# Side-chain swaps in an antibody against a RelE/ParE toxin

A helical phenylalanine, flanked by a short strand and by polar and charged side chains, distinguishes this site on a Bacteroidota RelE/ParE family toxin from a type II toxin-antitoxin system. The binder was an antibody Fv. All structures and binding effects were computed, and only experiments could confirm them.

Target sequence: MRYKLIIQPEVFEDIQQGIDWYNSRQKGLGKRFFNAVQHEYKTLRVNPGFQVRYDEVKCLPVKKFPYMIHYYINEESKTVVIMGVINTYLNPSIWEKRTGKIN

Starting Fv: VH: EVKLVESGGGLVQPGGSRKLSCAASGFDFDLYNMAWVRQAPGKGPEWVAFILGVSDQPYYADTVTGRFTISRENAKNTLYLEMSSLRSEDTAMYYCARGDFDSFLSRILDYWGQGTSVTVSS VL: DVVMTQTPLSLPVSLGDQASISCRSSQSLNKSRGRRSLHWYLQKPGQSPKLLIYKVSNRFSGVPDRFSGSGSGTDFTLKISRVEAEDLGVYFCSQNKDFRATFGGGTKLEIK

Structure prediction before any mutation:
């Protein structure tokens, strides 16, 4: 069974910032980053795990990049909601502001 | 080689419906955002709808919201546009276009198909 | 919401001439960090538009270096240093943000 995937507006900025940063380091590296994120989205549509707590925000590392995908699962609608694509070394307070939106 | 081939256009009466298809090849379709763009005779292009690759999240121009539905079948490498309640101002060449991955927010359209014509007249 | 205005509407040239096409946006495209930027497309007769320049000044793959883009804020320019026959057609500028893209009305580059 496939889950519906919903990407919140803040995540578009996260992805673009990552693309821009990696392209500034090496031509084509932004594409590798974007593809890595999109591959993780495919995994989440098929096997996002299980939502144990209503307010639980789950994390999935982006392979080969120091980024985490933050998400939760709405089991009623079979929907995975992407909350962030965030560099592992960012200030936790930014992440906490976004997770407050689910409660 | 990136290839996008539209089909399903034609003559339709006002208030009618039509479903356009775009067959994609030469790239990993489900990794790319896709768009429909239309161009009325003698005018510049007008973006109609956009759909994200893996998430299938759709976005629409105000001029078509509620009347058009963009969708995709990633397993078939096919993009669709279902049009309903068609009006004369919807008369245009309809192009399928691929979104550039580097500019997720800016929706740069790096490859376009040849287009399929939709004419809405009585 | 963002209106793109191109001038001139028609630009007659001789082969080998330098050509300059202007695009003005109704809102500033500065400070977008690449999220809102200006792109150029060429549509040859009977063909669909093809991407030419993206993010103001970057040439797309296969685009000759006689094409250059410049500008900032609300005013943008596409220059062709020596016009060739394959350059004839209609040029469109575009900008986009999150869920909207808007295009200019076009500039037809044609032989005098």
């Amino acid at each position: 069974m496939r889950y519906k995937l919903i990407i919140q507006p803040e995540v578009f900025e996260d992805i673009q910032q990552g693309i821009d940063w990696y392209n500034s380091r090496q031509k084509g590296l932004g594409k590798r980053f974007f593809n890595a994120v999109q591959h993780e989205y495919k995994t989440l549509r098929v096997n996002p795990g299980f939502q144990v707590r209503y307010d639980e925000v789950k994390c999935l590392p982006v392979k080969k990049f120091p980024y985490m995908i933050h998400y939760y699962i709405n089991e009623e609608s079979k929907t995975v909601v992407i909350m962030g694509v965030i560099n592992t070394y960012l200030n936790p307070s930014i992440w906490e502001k976004r997770t407050g939106k689910i409660n | 080689e990136v290839k996008l081939v539209e089909s399903g256009g034609g003559l339709v009466q006002p208030g009618g419906s039509r479903k356009l298809s775009c067959a994609a090849s030469g790239f990993d379709f489900d990794l790319y955002n896709m768009a429909w763009v239309r161009q009325a005779p003698g005018k510049g292009p007008e973006w109609v709808a956009f759909i994200l690759g893996v998430s299938d999240q759709p976005y629409y121009a105000d001029t078509v919201t509620g009347r058009f539905t963009i969708s995709r079948e990633n397993a078939k490498n096919t993009l669709y546009l279902e049009m309903s309640s068609l009006r004369s101002e919807d008369t245009a060449m309809y192009y399928c276009a691929r979104g550039d991955f580097d500019s997720f927010l800016s929706r740069i359209l790096d490859y376009w198909g040849q287009g399929t014509s939709v004419t809405v007249s009585s | 919401d963002v209106v793109m205005t191109q001038t001139p509407l028609s630009l007659p040239v001789s082969l080998g001439d330098q050509a300059s096409i202007s695009c003005r946006s109704s809102q500033s495209l500065n400070k977008s960090r690449g999220r809102r930027s200006l792109h150029w497309y060429l549509q040859k007769p009977g063909q669909s538009p093809k991407l030419l320049i993206y993010k103001v000044s970057n040439r797309f793959s296969g685009v000759p270096d006689r094409f250059s883009g410049s500008g900032s804020g609300t005013d943008f320019t596409l220059k062709i240093s020596r016009v060739e026959a394959e350059d004839l057609g209609v040029y469109f500028c575009s900008q986009n943000k999150d869920f909207r893209a808007t295009f200019g009305g076009g500039t037809k580059l044609e032989i005098k």

Numbering is sequential along each chain and follows no antibody scheme. Each round modified the template, the best design up to that point.

## Round 1

Heavy-chain V54->I/F101->L/F104->K made predicted binding far weaker, with no reliable placement of the Fv. V54 had rested against target Q38, Y41, K42 and R45, F101 against K31 and F34, and F104 against F12, I15 and F34. A charged lysine in that last, hydrophobic patch was a plausible cause, though untested alone.

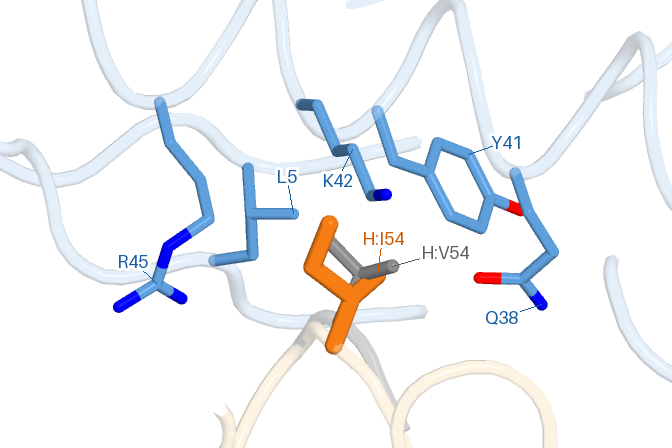
Heavy-chain V54->I near target Q38, Y41, K42 and R45, with the old side chain gray, the new one orange and target residues blue. Throughout, dashed lines are the polar contacts of just the one model drawn; some don't hold up in repeat predictions, and the text doesn't count them.

## Round 2

With heavy-chain D30->G and light-chain R33->Y/R35->W, predicted affinity fell sharply and the binding geometry became uncertain. D30 had formed a salt bridge with target K42, and both arginines with target E13. None of the uncharged replacements could preserve these pairings.

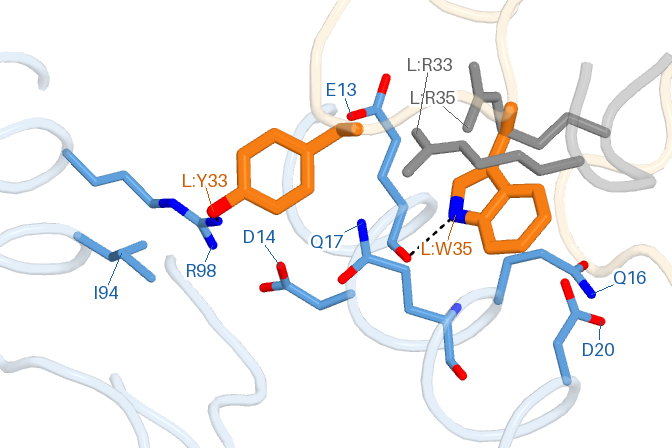
Light-chain R33->Y/R35->W near target E13, Q16, Q17 and D20.

## Round 3

Heavy-chain F101->V/D102->E strengthened predicted binding and became the template. The smaller valine still touched target K31 and F34. Glutamate kept the backbone hydrogen bond to target Q16 and added contact with I19 and K31, probably through its longer reach. Light-chain R35 lost its close fit against target E13. The gain belonged to the pair of swaps.

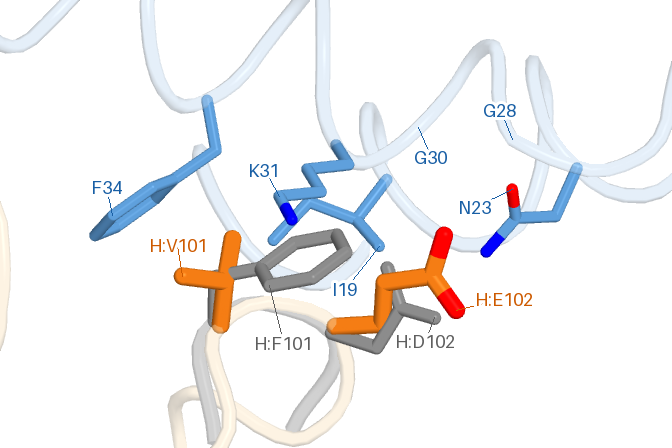
Heavy-chain F101->V/D102->E near target I19, N23, K31 and F34.

## Round 4

Predicted affinity rose with heavy-chain L31->Y, which was carried forward. In the template, leucine had touched only target H39, whereas tyrosine lay along N35, Q38 and K42. Heavy-chain D30 also settled against K42. A broad ring with a polar tip apparently suited this polar helix face.

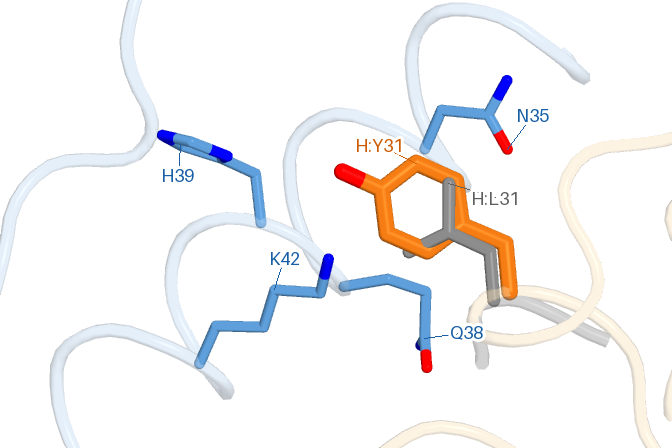
Heavy-chain L31->Y beside target N35, Q38, H39 and K42.

## Round 5

Heavy-chain S55->D with light-chain R35->A gave much weaker predicted binding and no dependable model of the complex. S55 had nestled against target L5 and I7, a nonpolar strand surface where a carboxylate would probably be costly. Alanine also removed the R35 salt bridge to target E13.

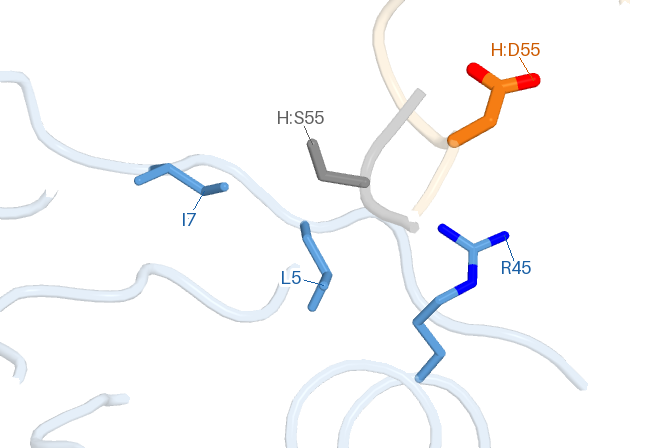
Heavy-chain S55->D near target L5, I7 and R45.

## Round 6

Light-chain R33->N left predicted affinity essentially unchanged and was not kept. The arginine's initial salt bridge to target E13 was already absent from this template, and asparagine made no lasting contact either.

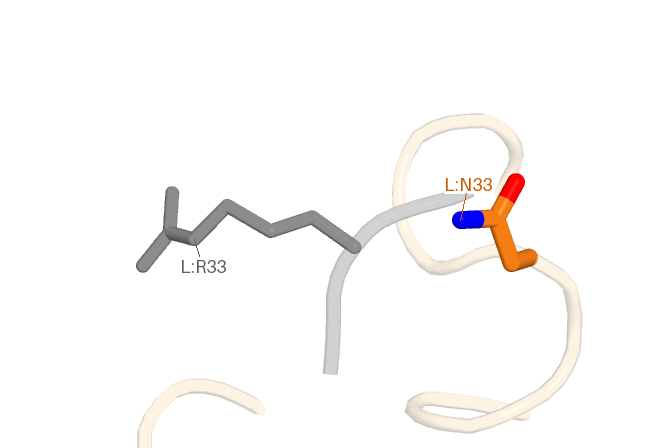
Light-chain R33->N, with the old binder laid onto the new pose and no target residue close enough to draw.

## Round 7

After light-chain R35->Q/N96->G, predicted binding was about the same, and the template stood. The salt bridge to target E13 dwindled to a glancing contact, while position 96 engaged nothing steadily. Heavy-chain V101 lost target K31, and E102 lost I19. The bridge thus seemed dispensable, casting more suspicion on S55->D in round 5.

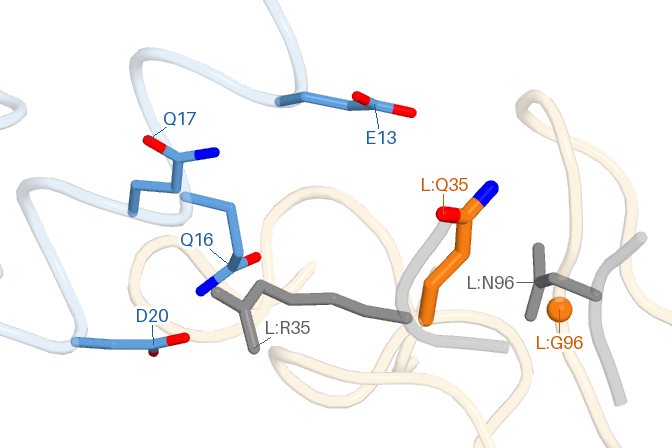
Light-chain R35->Q/N96->G, shown with target E13, Q16, Q17 and D20.

## Round 8

Heavy-chain L52->V/F104->Y with light-chain R33->N raised predicted affinity, and all three swaps entered the template. Valine retained contact with target F12. Tyrosine kept F12, F34 and the backbone hydrogen bond to Q16, and regained I15, although heavy-chain E102 lost I19 and K31. Light-chain N33 stayed unengaged and had been neutral alone, so the benefit probably came from one or both heavy-chain swaps.

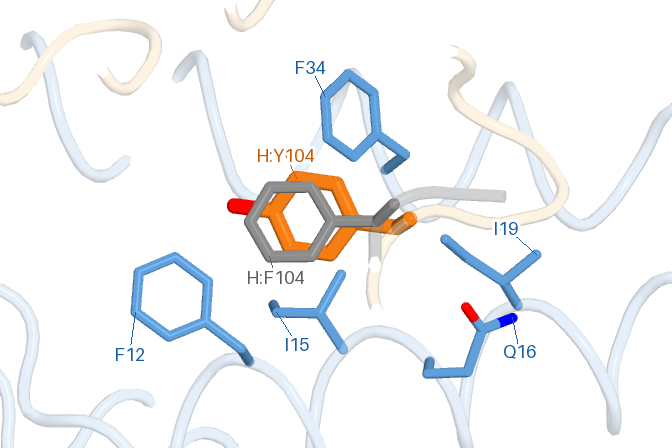
Heavy-chain F104->Y among target F12, I15, Q16, I19 and F34.

## Round 9

Heavy-chain L109->F with light-chain R35->Q made little difference to predicted binding and was set aside. Neither residue at 109 engaged the target consistently. R35 by now only grazed target E13, so glutamine gave up little in losing that contact.

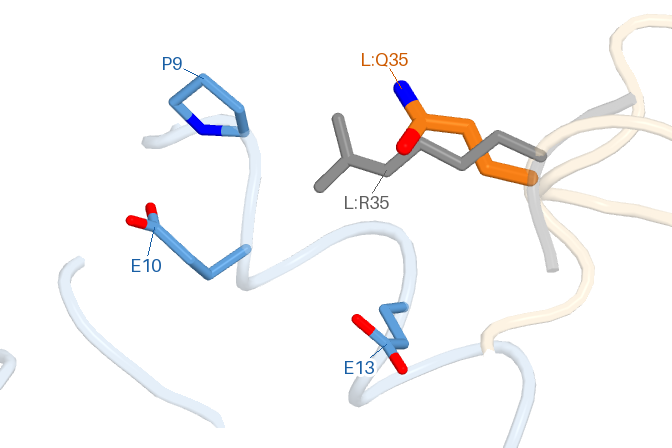
Light-chain R35->Q near target P9, E10 and E13.

## Round 10

Predicted affinity held level with heavy-chain N33->I, leaving the template in place. Neither side chain made persistent target contact, so the added hydrophobic surface apparently found no partner. Heavy-chain V54 lost contact with target Q38 at no evident cost.

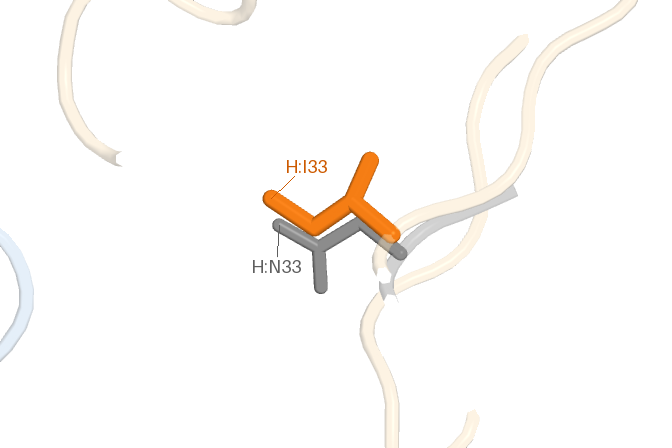
Heavy-chain N33->I, with no target residue close enough to draw.

## Round 11

Heavy-chain G53->L/Q57->T weakened predicted binding greatly, and the Fv could not be positioned with confidence. Q57 had lain along target I6 and I7 and hydrogen-bonded to the I7 backbone, which the shorter threonine might not reach. G53 had only brushed target Q38, but leucine could have crowded the interface or distorted CDR-H2.

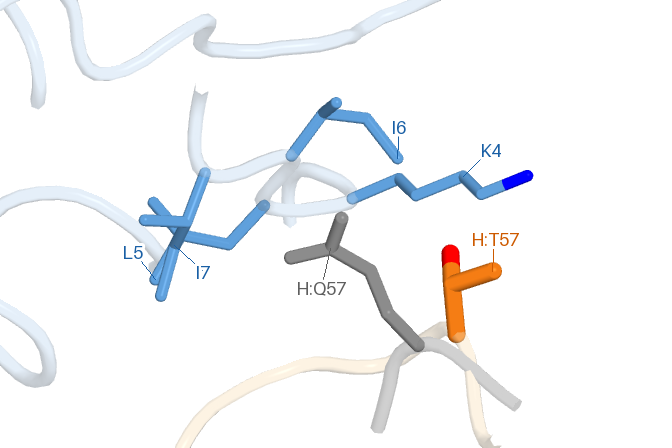
Heavy-chain Q57->T beside target K4, L5, I6 and I7.

## Round 12

With heavy-chain G99->L, predicted affinity fell and the swap was dropped. Neither residue contacted the target steadily, yet heavy-chain Y31, V54 and V101 lost target K42, Q38 and K31, respectively. Bulk at the base of CDR-H3 may have displaced the surrounding loops.

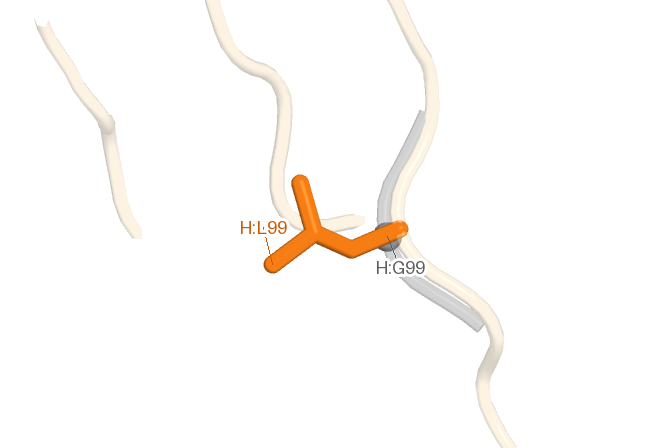
Heavy-chain G99->L, with no target residue within drawing range.

## Round 13

Light-chain F60->L produced no appreciable change in predicted binding and was not adopted. This CDR-L2 position had no regular partner on the target before or after.

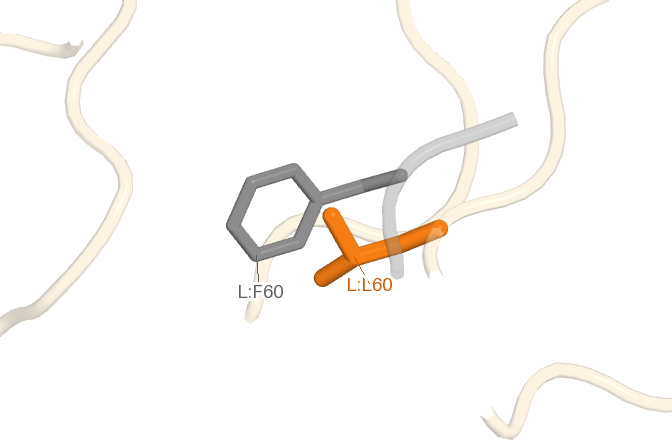
Light-chain F60->L, with no target residue near enough to show.

## Round 14

Heavy-chain D56->E/S103->A with light-chain R35->Q left predicted affinity comparable, so the template remained. Glutamate preserved the salt bridge to target R45, suggesting that either acid could serve. Position 103 still skimmed target Q16, and position 35 lost its faint E13 contact. Heavy-chain Y104 gained target I19, while V54 lost Q38.

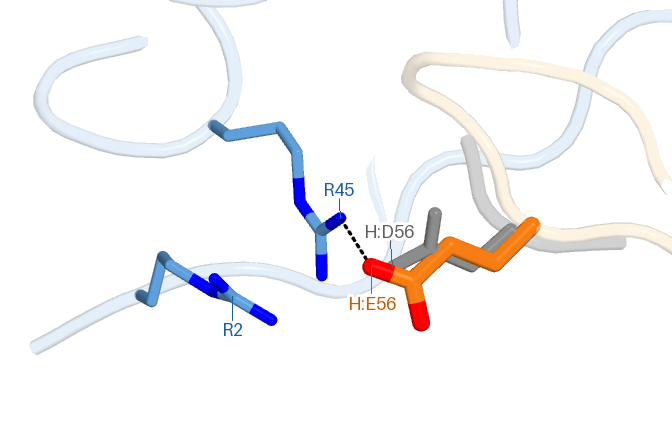
Heavy-chain D56->E near target R2 and R45.

## Round 15

Predicted binding was far weaker with heavy-chain D30->G/S55->D/Y104->F, and no trustworthy complex emerged. Phenylalanine at 104 had fitted against target F12 and F34 in earlier templates, making the other swaps likelier causes. They removed the salt bridge to target K42 and put a charge where serine had met L5 and I7, repeating changes from rounds 2 and 5.

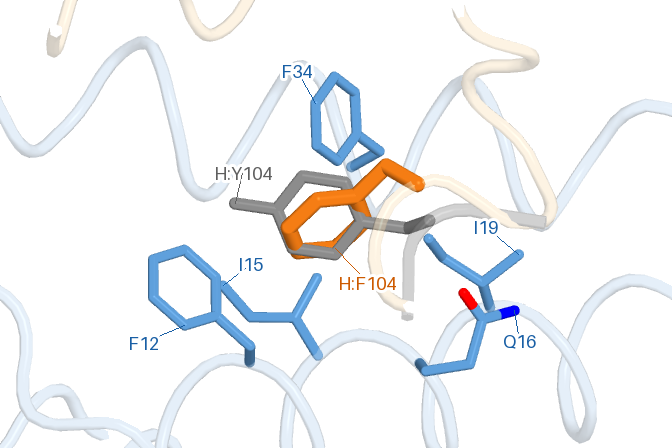
Heavy-chain Y104->F among target F12, I15, Q16, I19 and F34.

## Round 16

Heavy-chain Y104->R/L105->Y with light-chain F99->R caused a steep fall in predicted affinity and left the Fv's placement unresolved. All three original residues had touched target F12. Y104 had also covered I15 and F34, and L105 had met E13 and Q16. Two positive charges and a bulkier ring probably disrupted this hydrophobic cluster.

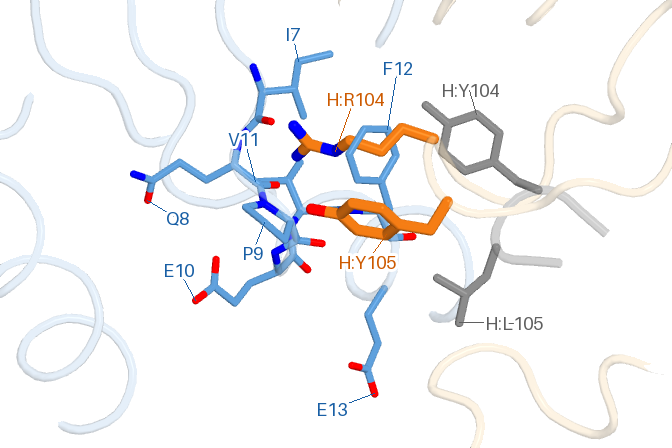
Heavy-chain Y104->R/L105->Y, laid onto the earlier design's pose, near target I7, P9, F12 and E13.

## Final design

The round 8 design was best overall, with a confidently modelled interface and far stronger predicted binding than the start. It carried heavy-chain L31->Y/L52->V/F101->V/D102->E/F104->Y and light-chain R33->N.

Final Fv: VH: EVKLVESGGGLVQPGGSRKLSCAASGFDFDYYNMAWVRQAPGKGPEWVAFIVGVSDQPYYADTVTGRFTISRENAKNTLYLEMSSLRSEDTAMYYCARGDVESYLSRILDYWGQGTSVTVSS VL: DVVMTQTPLSLPVSLGDQASISCRSSQSLNKSNGRRSLHWYLQKPGQSPKLLIYKVSNRFSGVPDRFSGSGSGTDFTLKISRVEAEDLGVYFCSQNKDFRATFGGGTKLEIK

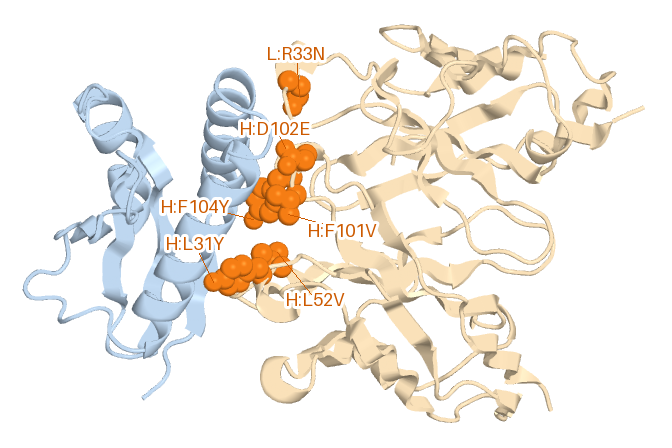
The final complex, with the target pale blue, the binder pale orange and side chains that differ from the start as orange spheres.

## What the target wants

The predictions favored a largely hydrophobic enclosure around target F12, built from heavy-chain V52, Y104, L105 and R107 with light-chain F99. Heavy-chain 104 suited an aromatic ring reaching target I15 and F34, while valine sufficed at 101. Backbone hydrogen bonds from heavy-chain 102, 104 and 105 held target Q16, and E102 also hydrogen-bonded to N23.

Along target N35, Q38, H39 and K42, tyrosine at heavy-chain 31 was favored over leucine. The best model also kept acids at heavy-chain 30 and 56 opposite target K42 and R45, V54 against Y41, and small S55 and long, polar Q57 along the strand. Light-chain salt bridges to target E13 appeared optional.

The predictions argued against leucine in place of heavy-chain G99. On evidence from combined swaps only, they also disfavored positive charge at heavy-chain 104 or light-chain 99, an acid at heavy-chain 55, loss of heavy-chain D30, and enlarging heavy-chain G53 while shortening Q57.